Designing a minibinder against Ferrimonas PagP

The starting design is a helical minibinder of 64 residues, modelled against the antimicrobial peptide resistance and lipid A acylation protein PagP from Ferrimonas.

Target sequence: MGRAQVGALCVLMVAGTAHANDEWHHQIRFGGWSQHLEDEPFEDSPSYNETHQSIGYYYRINQCHGSERWYCQVGGSYLKDSFDNDMYAVSWSWNYPFNDYVAAGIVLGVANRTIAEYQDEIFQGTDRKWLPVFAPKLEFSYRRFSVGLAIFPQVDYLEENGSREYKIGKPTLFWDLAIAF

Starting binder sequence: DDDDFIVFLAFLLAMYAYILGKSGKMSKEDARKNLEFALEIVEKYGKDDDELLSFIRKLKSQFQ

Here is the predicted structure of the unmutated complex.
Amino acid sequence: MGRAQVGALCVLMVAGTAHANDEWHHQIRFGGWSQHLEDEPFEDSPSYNETHQSIGYYYRINQCHGSERWYCQVGGSYLKDSFDNDMYAVSWSWNYPFNDYVAAGIVLGVANRTIAEYQDEIFQGTDRKWLPVFAPKLEFSYRRFSVGLAIFPQVDYLEENGSREYKIGKPTLFWDLAIAF
Amino acid sequence: DDDDFIVFLAFLLAMYAYILGKSGKMSKEDARKNLEFALEIVEKYGKDDDELLSFIRKLKSQFQ
């Protein structure tokens, strides 16, 4: 979190006209690549999958909540999760376009996906759970084409000495491609 | 429009060069050159999109 990185983001977020993309209400998102910022927690942990083969559809709602600038998106997606298993998600996002090229937002939703389970630092297997989705995001766009970058918390399930808890690790960076129409 | 995709790639090059130049992972000279190349592509294929040109020129101005 260096001051140079904050300054770079501020220049990218210079306000301008932000309505060039309002006419494209439908969006397909695809690809899905991630970088886990924390290595697997223990020696026998399964390796993370970082190529997610995602496909999703989203609908853009302009003037969300009556705002002149905010837009929302609602939709769903299918991908391979970090353990190369099927993942299904539905989500809603709130997005603020600073100009025609850069927007920032928050994604909320629910997903059915795989979580790793550990007992006393030993991998026990995986389980599928319905989990909330929360991710701040950036969107970089020109006309109907976009690249998205989202930041997801990494969550593991730990059981130690009879106690159970979810552990939140360093975030996972996720990016994808989109085309609007 | 077929040229919109080419311009999108130039926009991504500009963003990449800007972010790496500001983070120090690309030299200021290399960042400036990549931003200038992106501008040349937008000028050739961008159908006089003055707003995008202005945006990229603003990014380039950070590497004097």

The binder's first helix lays Phe5, Val7, Phe8, Phe11 and Leu12 against a largely aromatic target surface formed by Tyr101 and the strands running from Phe140 to Val147. Further along, binder Met15, Tyr18 and Lys22 meet a target helix bearing Ala8, Val11 and Leu12. The binder's third helix adds Leu52, Phe55 and Leu59 around target Tyr101 and Leu12.

All structures and outcomes here come from computer prediction, and real binding may differ. Each candidate makes swaps in the incumbent, the best binder so far, and is compared with it.

Problem: What happens with arginine in place of Lys22?

Solution: The swap is expected to make little difference, and the incumbent stays. Both long, positive side chains rest on target Ala8 from the first helix, so they probably do the same job. Binder Lys58 also reaches target Val11, to no evident benefit.

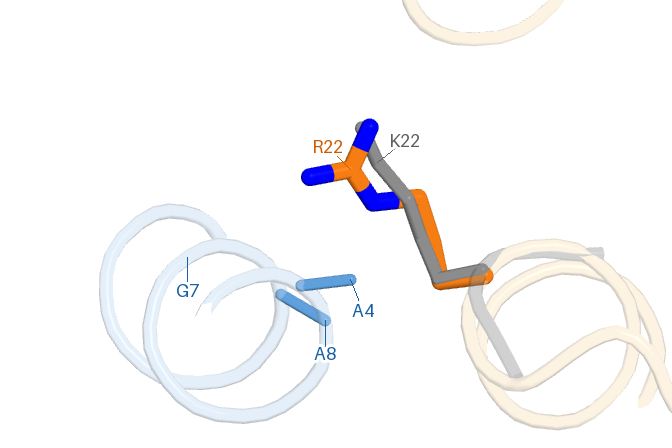
Arginine in place of Lys22 near target Ala4, Gly7 and Ala8, with the old side chain gray, the new one orange and target residues blue. These views use one predicted model apiece and draw its polar contacts as dashes; only those that persist from model to model count as bonds in the text.

Problem: How does the binder fare with glutamate in place of both Asp4 and Phe8?

Solution: The pair is expected to hurt badly and is dropped. Asp4 forms a salt bridge with target Arg143, and Phe8 lies against target Tyr142, Phe145 and Ser146. With the glutamates, the binder cannot be placed reliably. Putting a charge among aromatic rings at position 8 is a plausible cause, though the swaps are not tested separately.

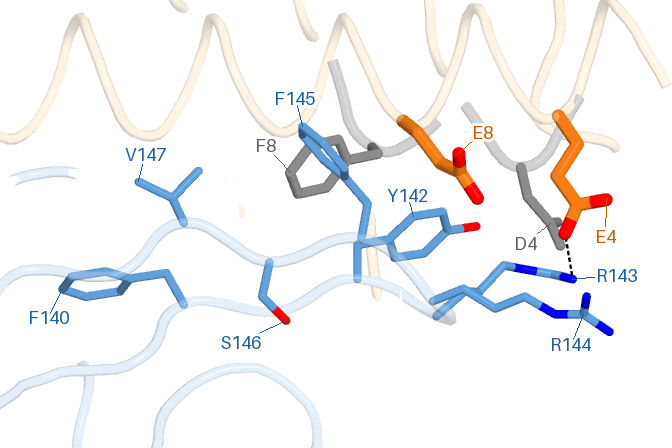
Glutamate in place of Asp4 and Phe8, with target Tyr142, Arg143, Phe145 and Ser146.

Problem: What comes of leucine in place of Val7, with asparagine in place of Glu51?

Solution: Together they are expected to help, and this candidate becomes the incumbent. Leucine keeps valine's contact with target Tyr142 and generally suits a helix better. In the third helix, Glu51 hydrogen bonds to target Thr17 and leans on Tyr101, but sits near the like charge of Asp100. Neutral asparagine avoids that repulsion and only grazes Thr17 and Tyr101. Either swap could explain the gain, which comes despite binder Phe55 leaving target Leu12.

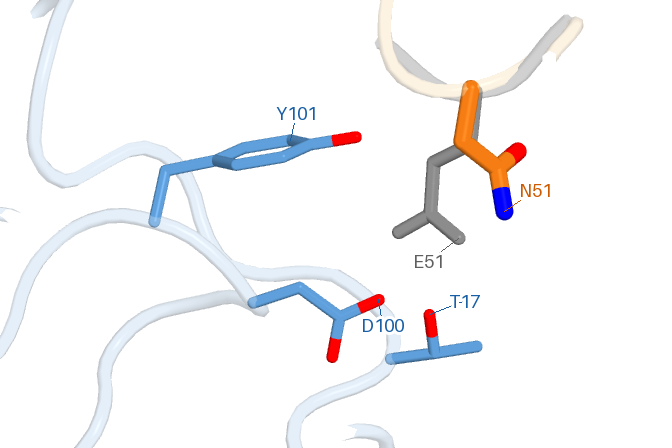
Asparagine in place of Glu51, with target Thr17, Asp100 and Tyr101.

Problem: What about valine in place of Tyr18 and methionine in place of Leu52?

Solution: This candidate is expected to hurt, so neither swap is kept. Tyr18 spans target Ala8, Val11 and Leu12, whereas the shorter valine reaches only Leu12. Methionine preserves both the backbone hydrogen bond to target Tyr101 and the packing against Tyr101 and Tyr142. The contacts point toward position 18, without clearing methionine.

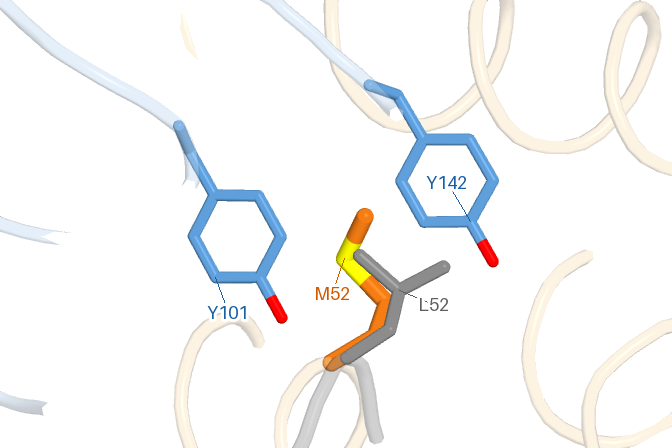
Methionine in place of Leu52, with target Tyr101 and Tyr142.

Problem: What does leucine in place of Phe11 do?

Solution: It is expected to help, and it is carried forward. Phe11, in the first helix, touches target Tyr101, Phe140, Ser141 and Tyr142. Leucine keeps only Tyr101, while binder Phe8 gains target Ser141. The smaller side chain may let its aromatic neighbour settle better, a reminder that touching more residues need not improve a design.

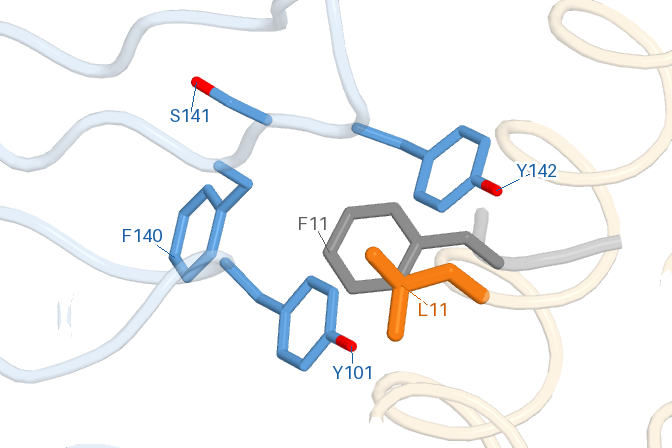
Leucine in place of Phe11, with target Tyr101, Phe140, Ser141 and Tyr142.

Problem: How does tryptophan in place of Tyr18 turn out?

Solution: The swap is expected to hurt and is set aside. Tyrosine covers target Ala8, Val11 and Leu12, but tryptophan finds no stable contact, and binder Lys22 loses target Ala8 as well. The double ring may be too bulky to lie against this face of the target helix.

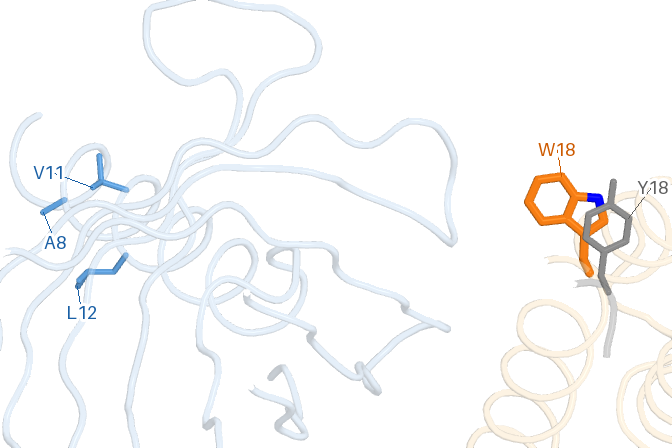
Tryptophan in place of Tyr18, with target Ala8, Val11 and Leu12.

Problem: What follows from tyrosine in place of Phe8?

Solution: It is expected to hurt a great deal, and Phe8 stays. Phenylalanine nestles among target Ser141, Tyr142, Phe145, Ser146 and Val147. Tyrosine keeps most of that packing and hydrogen bonds to the backbone of Ser146 and Val147, while binder Leu11 gains target Tyr142 and binder Asp4 loses it. These contacts do not explain so large a setback. Possibly the site has little room for a hydroxyl, or burying it costs more than the bonds repay.

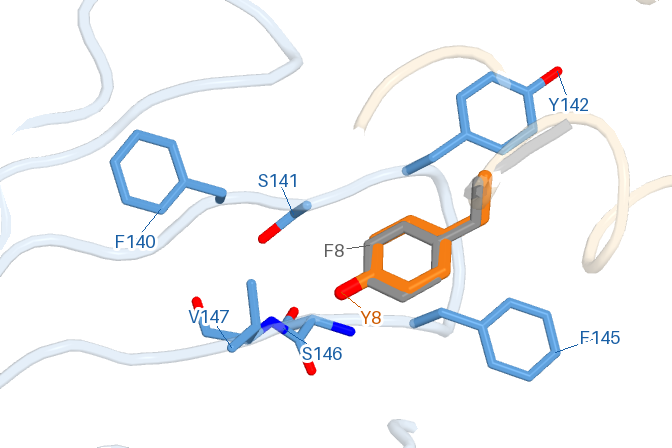
Tyrosine in place of Phe8, with target Ser141, Tyr142, Phe145, Ser146 and Val147.

Problem: What is the effect of alanine in place of Ser23?

Solution: No real change is expected, and serine remains. At the far end of the first helix, Ser23 rests against target Gln5, which alanine only brushes. This peripheral contact seems to count for little.

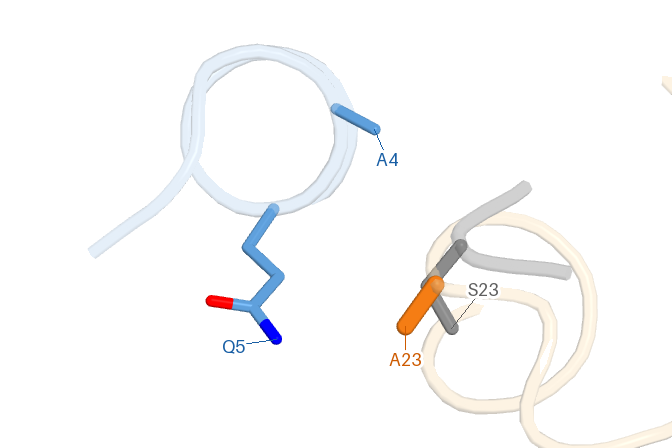
Alanine in place of Ser23, with target Ala4 and Gln5.

Problem: What happens with glutamine in place of Asp4?

Solution: The swap is expected to be about neutral, so the incumbent holds. Glutamine gives up the salt bridge to target Arg143 but lies against that residue, and it keeps aspartate's contacts with target Tyr142 and Phe145. The charge pair therefore looks dispensable when a polar side chain fills the space.

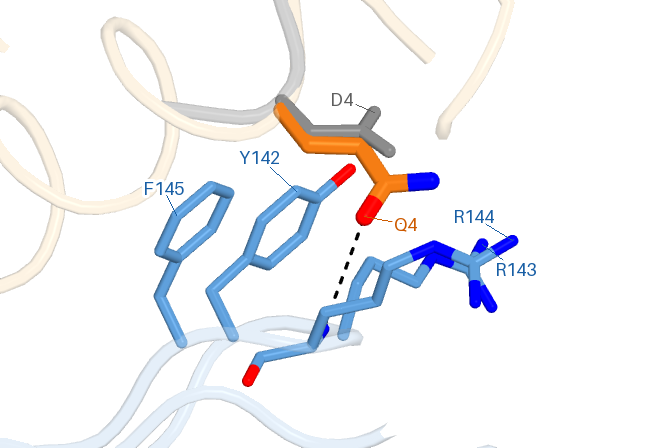
Glutamine in place of Asp4, with target Tyr142, Arg143 and Phe145.

Problem: What does glutamate in place of Asn51, restoring the starting residue, do?

Solution: It is expected to leave things much as they are, and Asn51 stays. Asparagine skims target His19 and Tyr101. Glutamate brings its charge back near target Asp100, and binder Leu11 picks up target Tyr142. The repulsion appears to cost little. This hints that Leu7 drove the earlier paired gain, although position 11 has changed since then.

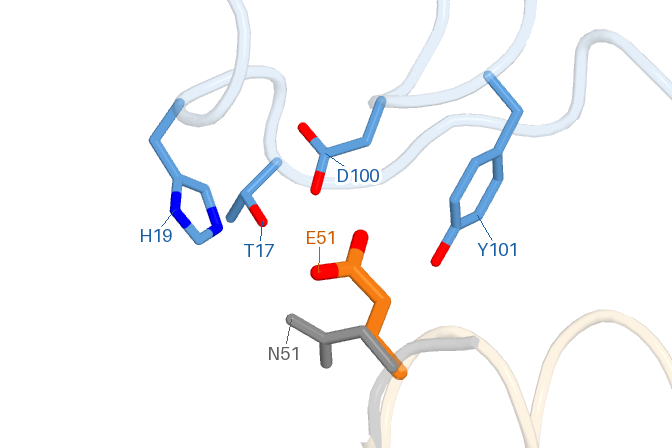
Glutamate in place of Asn51, with target His19, Asp100 and Tyr101.

Problem: How does isoleucine in place of Phe55 fare?

Solution: This swap is expected to hurt severely and is discarded. From the third helix, Phe55 bridges target Leu12 and Tyr101. Isoleucine touches both and adds target Ala15, but the surrounding contacts shift. Binder Tyr18, Lys22 and Leu52 lose target Leu12, Ala8 and Tyr101 respectively, while binder Tyr18, Ile19 and Lys22 find target Gly7, Gln5 and Ala4. The flat ring may hold the interface in register in a way that a branched side chain cannot.

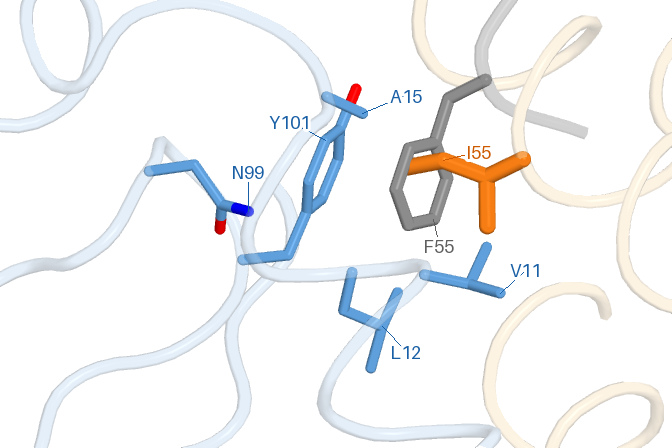
Isoleucine in place of Phe55, with target Leu12, Ala15 and Tyr101.

Problem: What comes of isoleucine in place of Leu7 and methionine in place of Tyr18?

Solution: The pair is expected to have little net effect and is not adopted. Isoleucine meets target Tyr142 as leucine does. Methionine holds target Ala8 and Val11 but lets go of Leu12, and binder Gln62 gains target Val11. Both hydrophobic replacements may be tolerated, or their effects may cancel.

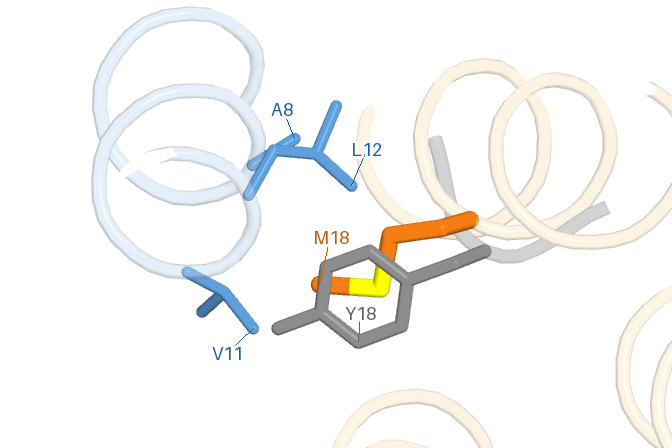
Methionine in place of Tyr18, with target Ala8, Val11 and Leu12.

Problem: What about proline in place of Leu52?

Solution: Proline is expected to hurt greatly, and leucine is retained. It still sits against target Tyr101 and Tyr142, but the backbone hydrogen bond to Tyr101 disappears. Proline has no amide hydrogen to donate and constrains the helix, which probably explains the loss. The nearby loop shifts too: binder Asp49 loses its hydrogen bond to target Tyr142. Binder Asp50 instead bonds to Tyr142 through a backbone group and pairs with target Arg143, but approaches the like charge of target Asp100.

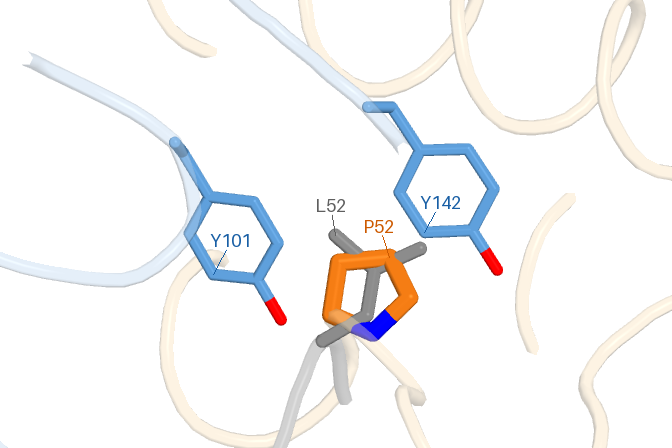
Proline in place of Leu52, with target Tyr101 and Tyr142.

Problem: What is the effect of leucine in place of Tyr18?

Solution: Leucine is expected to help, giving a new incumbent. It covers target Ala8, Val11 and Leu12 just as tyrosine does, and binder Gln62 comes to rest on target Val11. A medium-sized aliphatic side chain plausibly matches this nonpolar patch better than a ring, with reach that valine lacks.

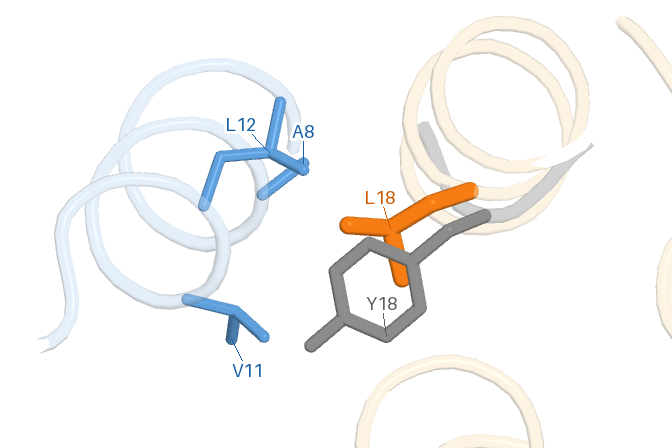
Leucine in place of Tyr18, with target Ala8, Val11 and Leu12.

Problem: How does the binder do with valine in place of Asp4 and threonine in place of Leu18?

Solution: The combination is expected to hurt and is not kept. Valine lies against target Tyr142, Arg143 and Phe145 without the salt bridge. Threonine retains target Leu12 but loses Ala8 and Val11. Elsewhere, binder Phe55 leaves target Leu12, while binder Leu11 and Ile19 gain target Tyr142 and Leu9. Threonine's short reach echoes valine's at position 18 and is a likely contributor, though the blame cannot be divided.

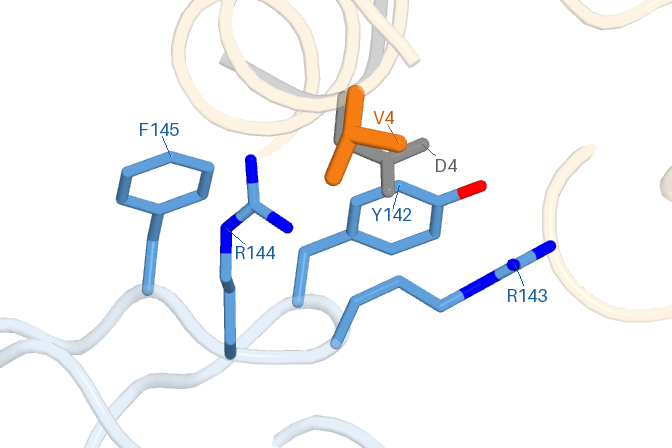
Valine in place of Asp4, with target Tyr142, Arg143 and Phe145.

Problem: What follows from glutamate in place of Gln62?

Solution: The design is expected to do about as well, so glutamine stays. Either residue touches target Val11 from the end of the third helix, where charge seems unimportant. Binder Asn51 gains a hydrogen bond to target His19, and binder Phe55 and Lys58 reach target Ala15, without a clear payoff.

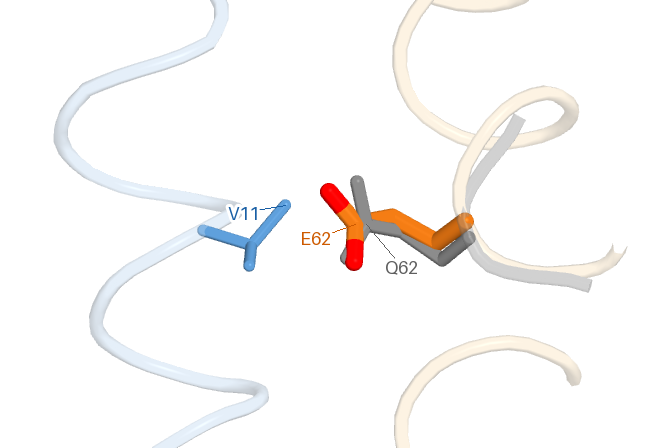
Glutamate in place of Gln62, with target Val11.

Problem: What does tyrosine in place of Phe8 do now that position 18 is leucine?

Solution: It is again expected to hurt badly, and the incumbent stands. Phenylalanine's seat among target Ser141, Tyr142, Phe145, Ser146 and Val147 gives way to an uncertain placement of the binder. The repeat supports the inference that this site disfavors a polar group.

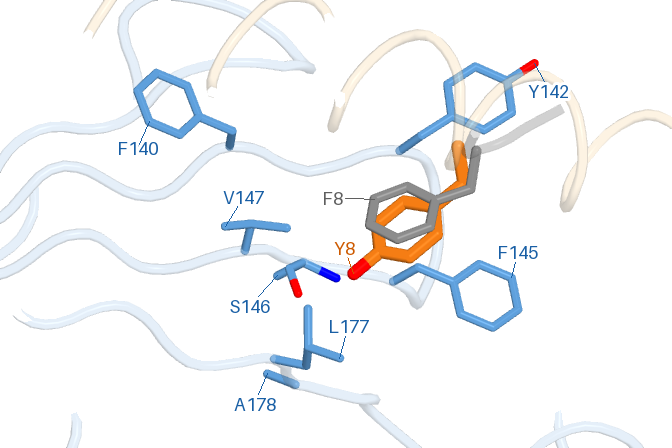
Tyrosine in place of Phe8, with target Tyr142, Phe145, Ser146 and Val147.

The best design overall carries leucine in place of Val7, Phe11 and Tyr18, and asparagine in place of Glu51. It is predicted to be far better than the start, with a confidently modelled interface.

Final binder sequence: DDDDFILFLALLLAMYALILGKSGKMSKEDARKNLEFALEIVEKYGKDDDNLLSFIRKLKSQFQ

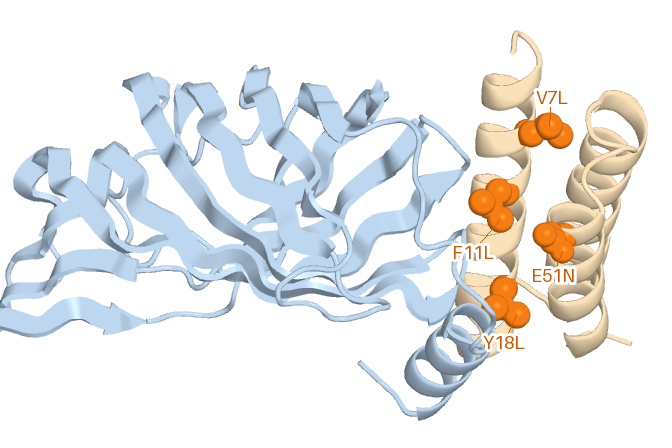
The final complex, with the target pale blue, the binder pale orange and side chains that differ from the start as orange spheres.

Against this target, the predictions favor a mostly hydrophobic face with closely fitted side chains. They favor phenylalanine at binder position 8, against the target strands around Tyr142 and Phe145, and at position 55, between target Leu12 and Tyr101. Position 52 does well with leucine and its backbone hydrogen bond to target Tyr101. Leucine is also preferred at position 11, beside target Tyr101, and at position 18, across target Ala8, Val11 and Leu12. It suits position 7, on target Tyr142, though that evidence is indirect. Binder positions 4, 22, 23, 51 and 62 tolerate conservative swaps.

The predictions argue against tyrosine at position 8, tryptophan at 18, proline at 52 and isoleucine at 55. Less certainly, since the evidence comes from paired swaps, they also argue against a charge at position 8 and short, branched side chains at 18.